# Antibody recognition of a Planctomycetia barstar-domain protein

The target, a barstar (barnase inhibitor) domain-containing protein from Planctomycetia: MGVAVFIVAEPSDRHFDLDVSGKALARSRLDSRKPGNGLRALDEFFSTSPDEAAAAYSDFLDEAPPPEGGFPPERWFAAADGLATVRALLAYLAANPTDTRNTQAVLDDLHDFERILTALDAAGVRWHLDIDY

The starting antibody Fv: VH: EVQLLESGGDLIQPGGSLRLSCAASGVTISNYHMSWVRQAPGKGLEWVSIIYTSGDTDYADSVKGRFTISRDNSKNTLYLQMHSLRAEDTAVYYCARNLGKGGMDVWGKGTTVTVSS VL: DIVMTQSPSFLSASVGDRVTITCRASQGIEFARAWYQQKPGKAPKLLIQAFGFLASGVPSRFSGSGSGTEFTLTISSLQPEDFATYYCQQRHLIVITFGQGTKVEIK

Computed backbone of the complex, before any changes:
């Protein structure tokens, strides 16, 4: 259990196996590392799902009304953009295998993300990153 | 009414050890993520450690390897075991209940740790 | 590393004034934001979480807003009991970071 990052796919009529969680990746500090060449850092792909926004409101009940304008809209990103970042991080760790404490576990998480984002890209399905605590 | 009460703060020499306790009432602490936060005299707030509902733990870099967060569910009590104490660990220590992805909605009154020769 | 910059560090205002405190993070995750009030000798008190949700018992003159890397706390009409230090907070995965604080003094 504990902190994990995971992939959310934009709703479609396709089914994807997204049951992978990046526990080692979440603790690696690689999520905020900018990969260079104008690529986003992995943490720039985060978004809030409508269910999480609604749950945050219900967990925090008081007499005050909800935020004006409702909850922020969910943001969706091209899978290819995420894939570029994941591949850059894989290349970084191949060149710098001692920069994280649990490097093999981090590589396993990044390879899982690469596999999932490759499938989403091939299907033209957008994605975002999320956190489970 | 949820209440948290810290105890165990003391004056101690550098290199010493100390265990802080946080007794909870009106809440079952195993149902929530729980944190320790400290505040040095005249300074801002600094997060120290969290224990998740799962029992997993995380620490700030400044205390990792020296501090251990734990809980005793039968006593509804949170602990912070501190070893190798340094002058920069001097602070008021608060325990707090974390909400999910967000803030700390219940805080104790704090207990003071002073590390001085 | 996440850097939290809170401005202003000090603020002197009159009862009834509108007060705005700003926090800028080097990076951020929207749900992981909060604002706290701390009075001298007391523990911090949660004011606002997430999308501007007020904590239980917090007066409606307090509001929060912002997105991306910048977020604000506003007190629409400052009251004498609002003399305090205010802290922003962000969580980036496992790391929780507080701003350095804004001390609000009532003239």
């Amino acid at each position: 259990m504990g902190v994990a990052v995971f992939i959310v796919a934009e709703p479609s009529d396709r089914h994807f196996d997204l049951d992978v969680s990046g526990k080692a990746l979440a603790r690696s500090r690689l999520d905020s590392r900018k990969p260079g060449n104008g690529l986003r850092a992995l943490d720039e792909f985060f978004s809030t799902s409508p269910d999480e926004a609604a749950a945050a409101y219900s967990d925090f009940l008081d007499e005050a009304p909800p935020p004006e304008g409702g909850f922020p809209p969910e943001r969706w990103f091209a899978a290819a953009d995420g894939l570029a970042t994941v591949r850059a991080l894989l290349a970084y760790l191949a060149a710098n295998p001692t920069d994280t404490r649990n490097t093999q576990a981090v590589l396993d998480d990044l390879h899982d993300f690469e596999r999932i984002l490759t499938a989403l890209d091939a299907a033209g399905v957008r994605w975002h990153l999320d956190i489970d605590y | 009414e949820v209440q948290l009460l810290e105890s165990g703060g003391d004056l101690i020499q550098p290199g010493g050890s100390l265990r802080l306790s946080c007794a909870a009432s009106g809440v079952t602490i195993s149902n929530y993520h729980m944190s320790w936060v400290r505040q040095a005299p005249g300074k801002g707030l600094e997060w120290v450690s969290i224990i998740y509902t799962s029992g997993d733990t995380d620490y700030a870099d400044s205390v990792k390897g020296r501090f251990t967060i734990s809980r005793d569910n039968s006593k509804n009590t949170l602990y912070l075991q501190m070893h190798s104490l340094r002058a920069e660990d001097t602070a008021v220590y608060y325990c707090a209940r974390n909400l999910g992805k967000g803030g700390m909605d219940v805080w104790g009154k704090g207990t003071t740790v002073t590390v001085s020769s | 590393d996440i850097v939290m910059t809170q401005s202003p560090s000090f603020l002197s205002a009159s009862v009834g004034d509108r007060v705005t405190i700003t926090c800028r993070a080097s990076q951020g995750i929207e749900f992981a934001r909060a604002w706290y009030q701390q009075k001298p000798g007391k523990a911090p008190k949660l004011l606002i979480q997430a999308f501007g949700f007020l904590a239980s018992g917090v007066p409606s003159r307090f509001s929060g807003s912002g997105s991306g890397t910048e977020f604000t706390l506003t007190i629409s009409s400052l009251q004498p009991e609002d003399f305090a230090t205010y802290y922003c907070q962000q969580r980036h995965l496992i790391v929780i970071t507080f701003g350095q604080g804004t001390k609000v003094e009532i003239k």

The antibody's light chain meets a hydrophobic surface around target F46, Y57 and F71. Its heavy chain reaches the target's N-terminus and forms salt bridges with R27, R29, E52 and D130. Both chains touch the C-terminal Y133.

All structures and binding effects here are computed and await experimental testing. Numbering is sequential along each chain, and residues without a chain label belong to the target. Each variant is made from, and compared with, the best design so far, the incumbent.

## Light-chain F51D

For light-chain F51D, the model expects binding to fall. The phenyl ring lies against T48, A53, F71 and P72, whereas aspartate finds no lasting partner. Lost packing and a charge beside nonpolar groups may both contribute.

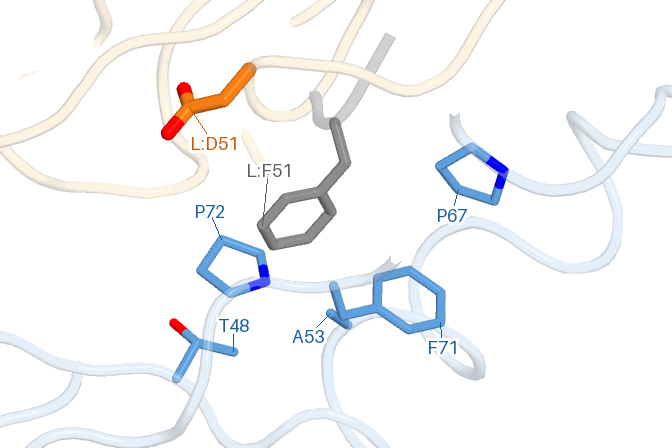
Light-chain F51D near T48, A53, F71 and P72, with the old side chain gray, the new one orange and target residues blue. Here and below, any dashes link polar atoms that lie close in one sampled model; only those that persist from model to model count as bonds in the text.

## Heavy-chain Y52F, D56R, L99G; light-chain Q27G

The predicted affinity conferred by these four replacements trails the incumbent's by far. The original residues touch V3, G2, F60 and S32, respectively. The variant cannot be placed reliably on the target, and no single replacement can be blamed.

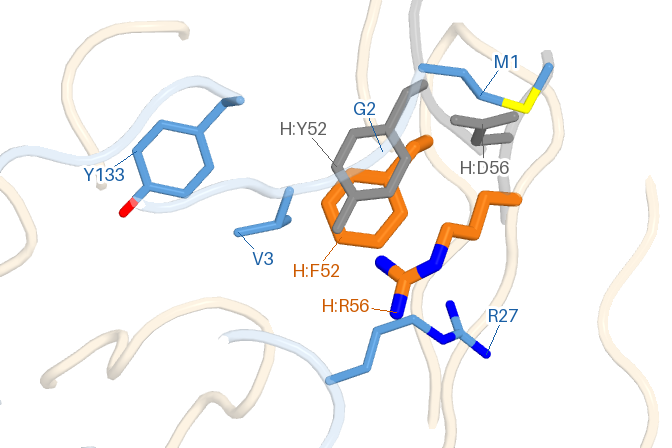
Heavy-chain D56R and Y52F near target M1, G2, V3, R27 and Y133.

## Light-chain F51N, F53W

This variant's affinity is estimated to be higher than the incumbent's, and both replacements are carried forward. Like aspartate, the asparagine makes no stable contact, but it is uncharged. Tryptophan keeps Y57 and F71 while exchanging P67 for A56 and F60. Its broader ring plausibly offsets the packing surrendered next door, although the two effects are not separated.

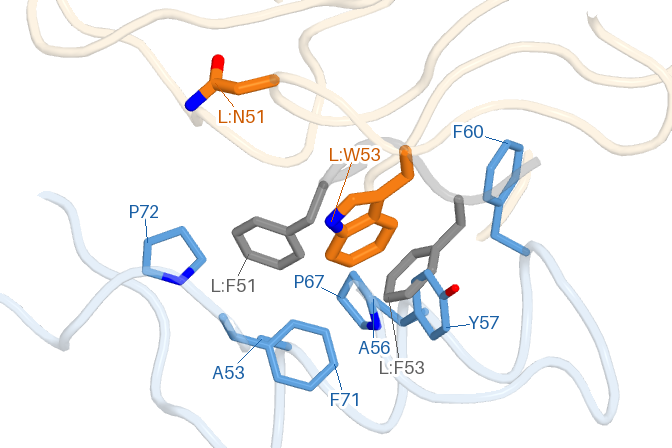
Light-chain F53W and F51N with target A56, Y57, F60, F71 and P72.

## Heavy-chain S54D

With heavy-chain S54D, binding is expected to weaken. Serine only grazes M1 and G2; aspartate rests on M1, hydrogen-bonds to the G2 backbone and pairs with K23. However, heavy-chain D56 switches from R27 to K23, and heavy-chain Y59 loses its backbone hydrogen bond to R29. The new contacts may cost better ones.

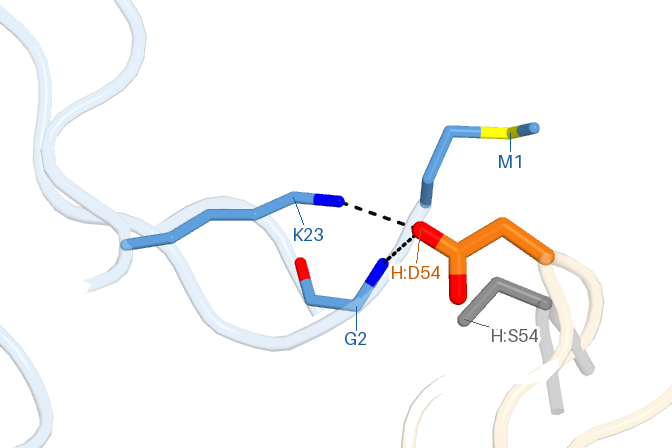
Heavy-chain S54D beside target M1, G2 and K23.

## Heavy-chain Y52T

Heavy-chain Y52T confers a predicted affinity far below the incumbent's. Tyrosine touches both V3 and Y133, and with the much shorter threonine no dependable binding arrangement emerges. In this background, the ring appears to support the interface.

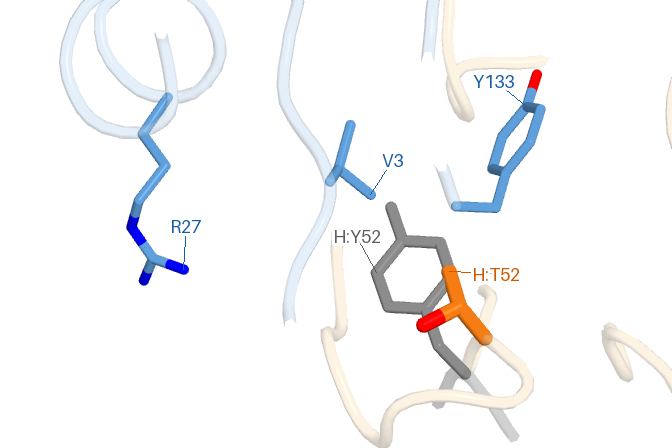
Heavy-chain Y52T with target V3, R27 and Y133.

## Heavy-chain H33N, L99A; light-chain S56D, R91N

This variant's estimated affinity is much lower than the incumbent's. Heavy-chain H33 and light-chain R91 both pack against Y133, the arginine also donating a hydrogen bond, but the asparagines scarcely reach it. Heavy-chain A99 still touches F60. Light-chain D56, replacing a serine that skims L61, sits near the like-charged D62, and the antibody shifts. Repulsion and a looser hold on Y133 are both plausible causes.

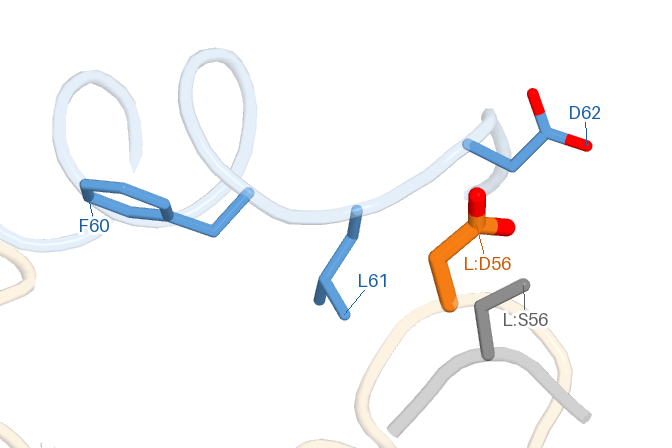
Light-chain S56D near target F60, L61 and D62.

## Heavy-chain S54D; light-chain W53F

For this pair, the model expects binding to decline. The aspartate again engages M1 and G2. Phenylalanine keeps Y57 and F71 but trades A56 and F60 for L61, P66 and P67 as the antibody moves. Since heavy-chain S54D is unfavorable alone here, the ring change cannot be judged independently.

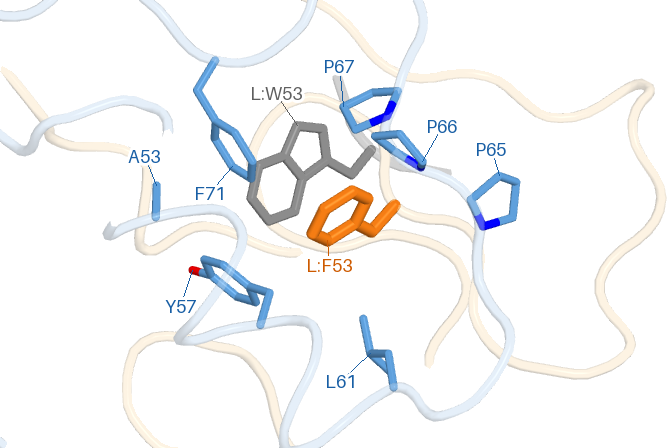
Light-chain W53F among target Y57, L61, P66, P67 and F71.

## Light-chain A32L

The modelled affinity conferred by light-chain A32L exceeds the incumbent's, and the replacement is retained. Alanine has no steady partner, and leucine merely brushes Y133, which explains little. The benefit probably comes from a reseating of the antibody: heavy-chain Y32 gains F60, heavy-chain L99 gains L61, and heavy-chain K101 hydrogen-bonds to T48. Salt bridges to R27 and E52 are lost along the way.

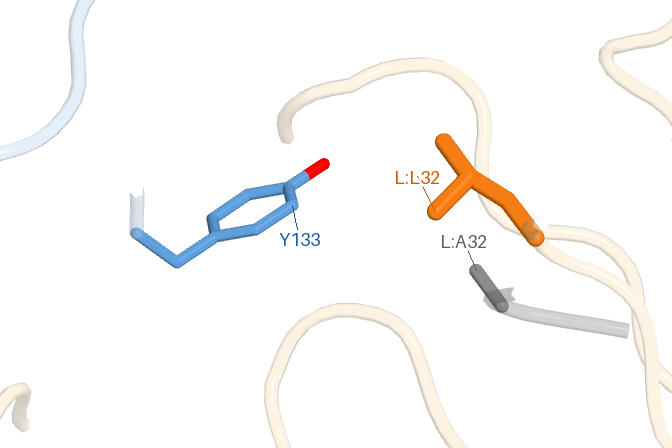
Light-chain A32L beside target Y133.

## Heavy-chain Y32F; light-chain E30M, G52F, R91G

This variant's affinity is estimated to be far lower than the incumbent's. The original residues contact F60, P72, the G70 backbone and Y133, respectively. With no credible placement for the variant, the cause remains unresolved.

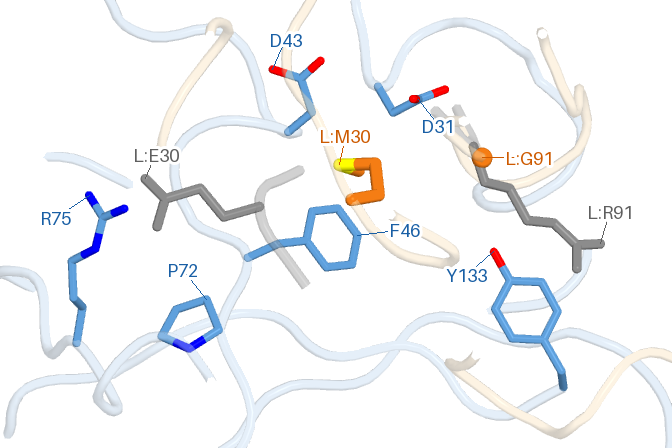
Light-chain E30M and R91G, laid onto the incumbent's pose, with target D43, F46, P72, R75 and Y133.

## Light-chain Q27L

For light-chain Q27L, the model expects binding to hold, and the incumbent stays. Glutamine hydrogen-bonds to D43 and the S32 backbone. Leucine gives up those bonds, keeps its packing against S32 and K34, and adds A41 and E44. Nonpolar contact seems to repay the polar loss about evenly.

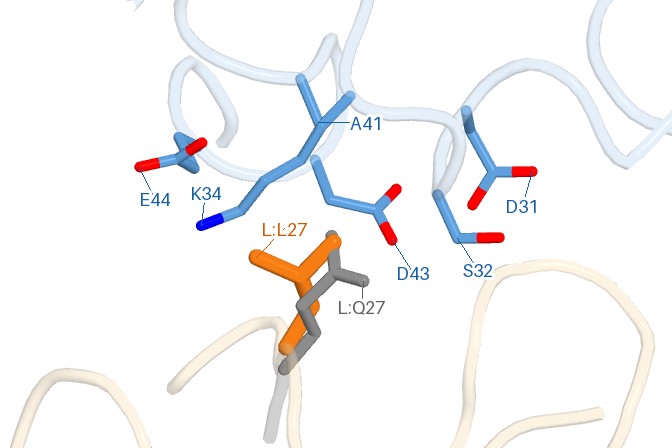
Light-chain Q27L among target S32, K34, A41, D43 and E44.

## Heavy-chain T57Q; light-chain Q49K, G52Y, L54Y

These replacements confer a predicted affinity far short of the incumbent's. Heavy-chain position 57 loses its marginal touch on R27. In the light chain, position 49 moves from Y57 to F60, position 52 exchanges its backbone hydrogen bond with G70 for packing on P67 and P72, and position 54 newly reaches A64. The antibody shifts, shedding the heavy-chain contacts to F60, L61 and T48 gained with light-chain A32L. The added bulk may displace it.

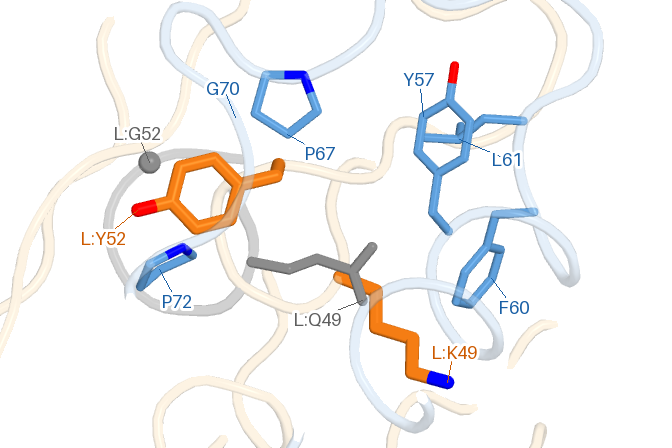
Light-chain Q49K and G52Y near target Y57, F60, P67, G70 and P72.

## Heavy-chain Y52T, S54D; light-chain Q27L, R91K

This variant's estimated affinity is higher than the incumbent's, and all four replacements are kept. In the heavy chain, threonine preserves the contact with V3, while aspartate settles against M1 and G2. In the light chain, leucine repeats its exchange of hydrogen bonds for packing, and lysine largely relinquishes arginine's hold on Y133. Elsewhere, heavy-chain D56 takes over the R27 salt bridge from heavy-chain D58, and the heavy-chain T57 backbone bonds to R101.

Both heavy-chain replacements are unfavorable singly, before light-chain A32L is present. Their effect therefore seems to depend on their surroundings, and none of the four earns the credit alone.

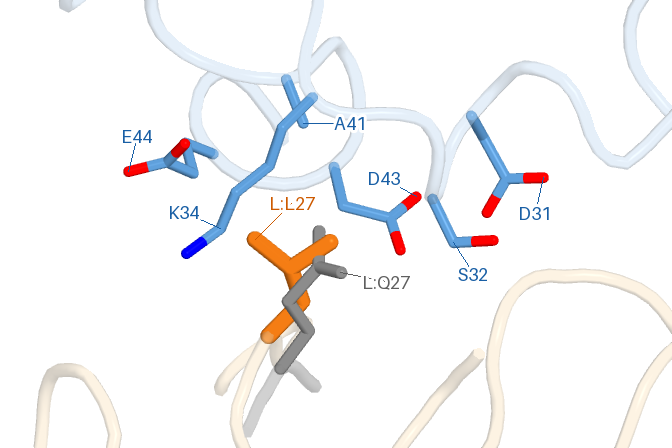
Light-chain Q27L with target D31, S32, K34, A41, D43 and E44.

## Light-chain E30L

For light-chain E30L, the model expects binding to fall sharply. Both side chains pack against P72, but only glutamate forms a salt bridge with R75. Neighboring light-chain contacts with F71 and P72 also disappear, suggesting that the charge pair anchors this region.

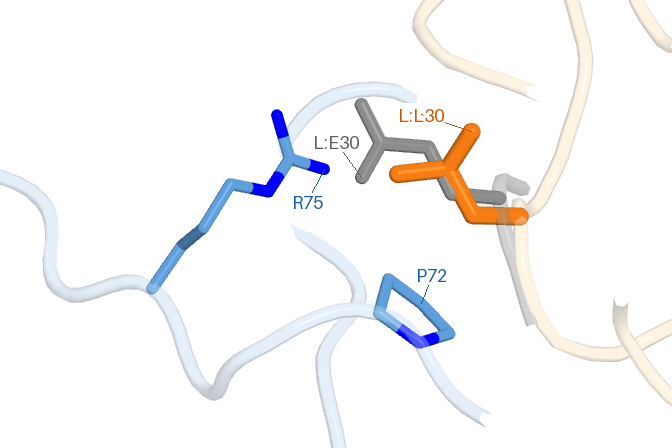
Light-chain E30L beside target P72 and R75.

## Light-chain L93V

The predicted affinity conferred by light-chain L93V about equals the incumbent's, so leucine remains. Valine keeps the contacts with V5, A26, D31, F46 and I131 and the backbone hydrogen bond to Y133, adding another to D31. This pocket apparently accepts either branched hydrophobic residue.

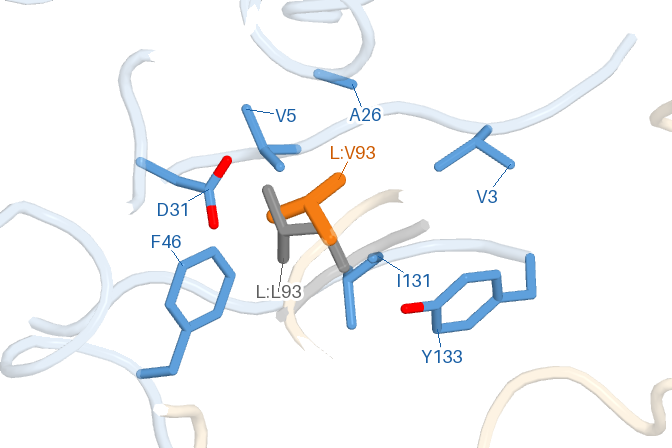
Light-chain L93V among target V5, A26, D31, F46, I131 and Y133.

## The resulting design

The best design overall: VH: EVQLLESGGDLIQPGGSLRLSCAASGVTISNYHMSWVRQAPGKGLEWVSIITTDGDTDYADSVKGRFTISRDNSKNTLYLQMHSLRAEDTAVYYCARNLGKGGMDVWGKGTTVTVSS VL: DIVMTQSPSFLSASVGDRVTITCRASLGIEFLRAWYQQKPGKAPKLLIQANGWLASGVPSRFSGSGSGTEFTLTISSLQPEDFATYYCQQKHLIVITFGQGTKVEIK

It carries heavy-chain Y52T and S54D with light-chain Q27L, A32L, F51N, F53W and R91K. Its interface is modelled with confidence, and its predicted binding is far stronger than the starting antibody's.

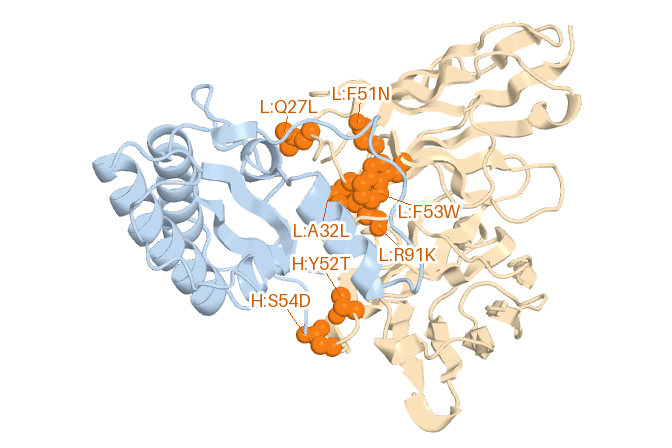
The final complex, with the target pale blue, the antibody pale orange and the side chains that differ from the start as orange spheres.

## What the target asks of a binder

The predictions favor hydrophobic coverage of the target's nonpolar surface. Aromatic light-chain F31 and W53 cover F46, Y57 and F71, while leucine or valine at light-chain 93 sits against V5, A26 and I131. Leucine is preferred over alanine at light-chain 32, seemingly for how it seats the antibody. Light-chain 27 accepts glutamine or leucine.

Charge is favored where it has a partner, most clearly light-chain E30 opposite R75. The final model also pairs heavy-chain D56, D58 and D61 with the R27, R29 and R101 cluster, and heavy-chain K101 with D130, though none is tested alone.

The predictions discourage removing the acid at light-chain 30 or placing one at light-chain 51. On weaker evidence from combined replacements, they also discourage an acid near D62, a bulky ring at light-chain 52, and shortening several side chains around Y133 together. Threonine and aspartate at heavy-chain 52 and 54 are favored only within the final combination.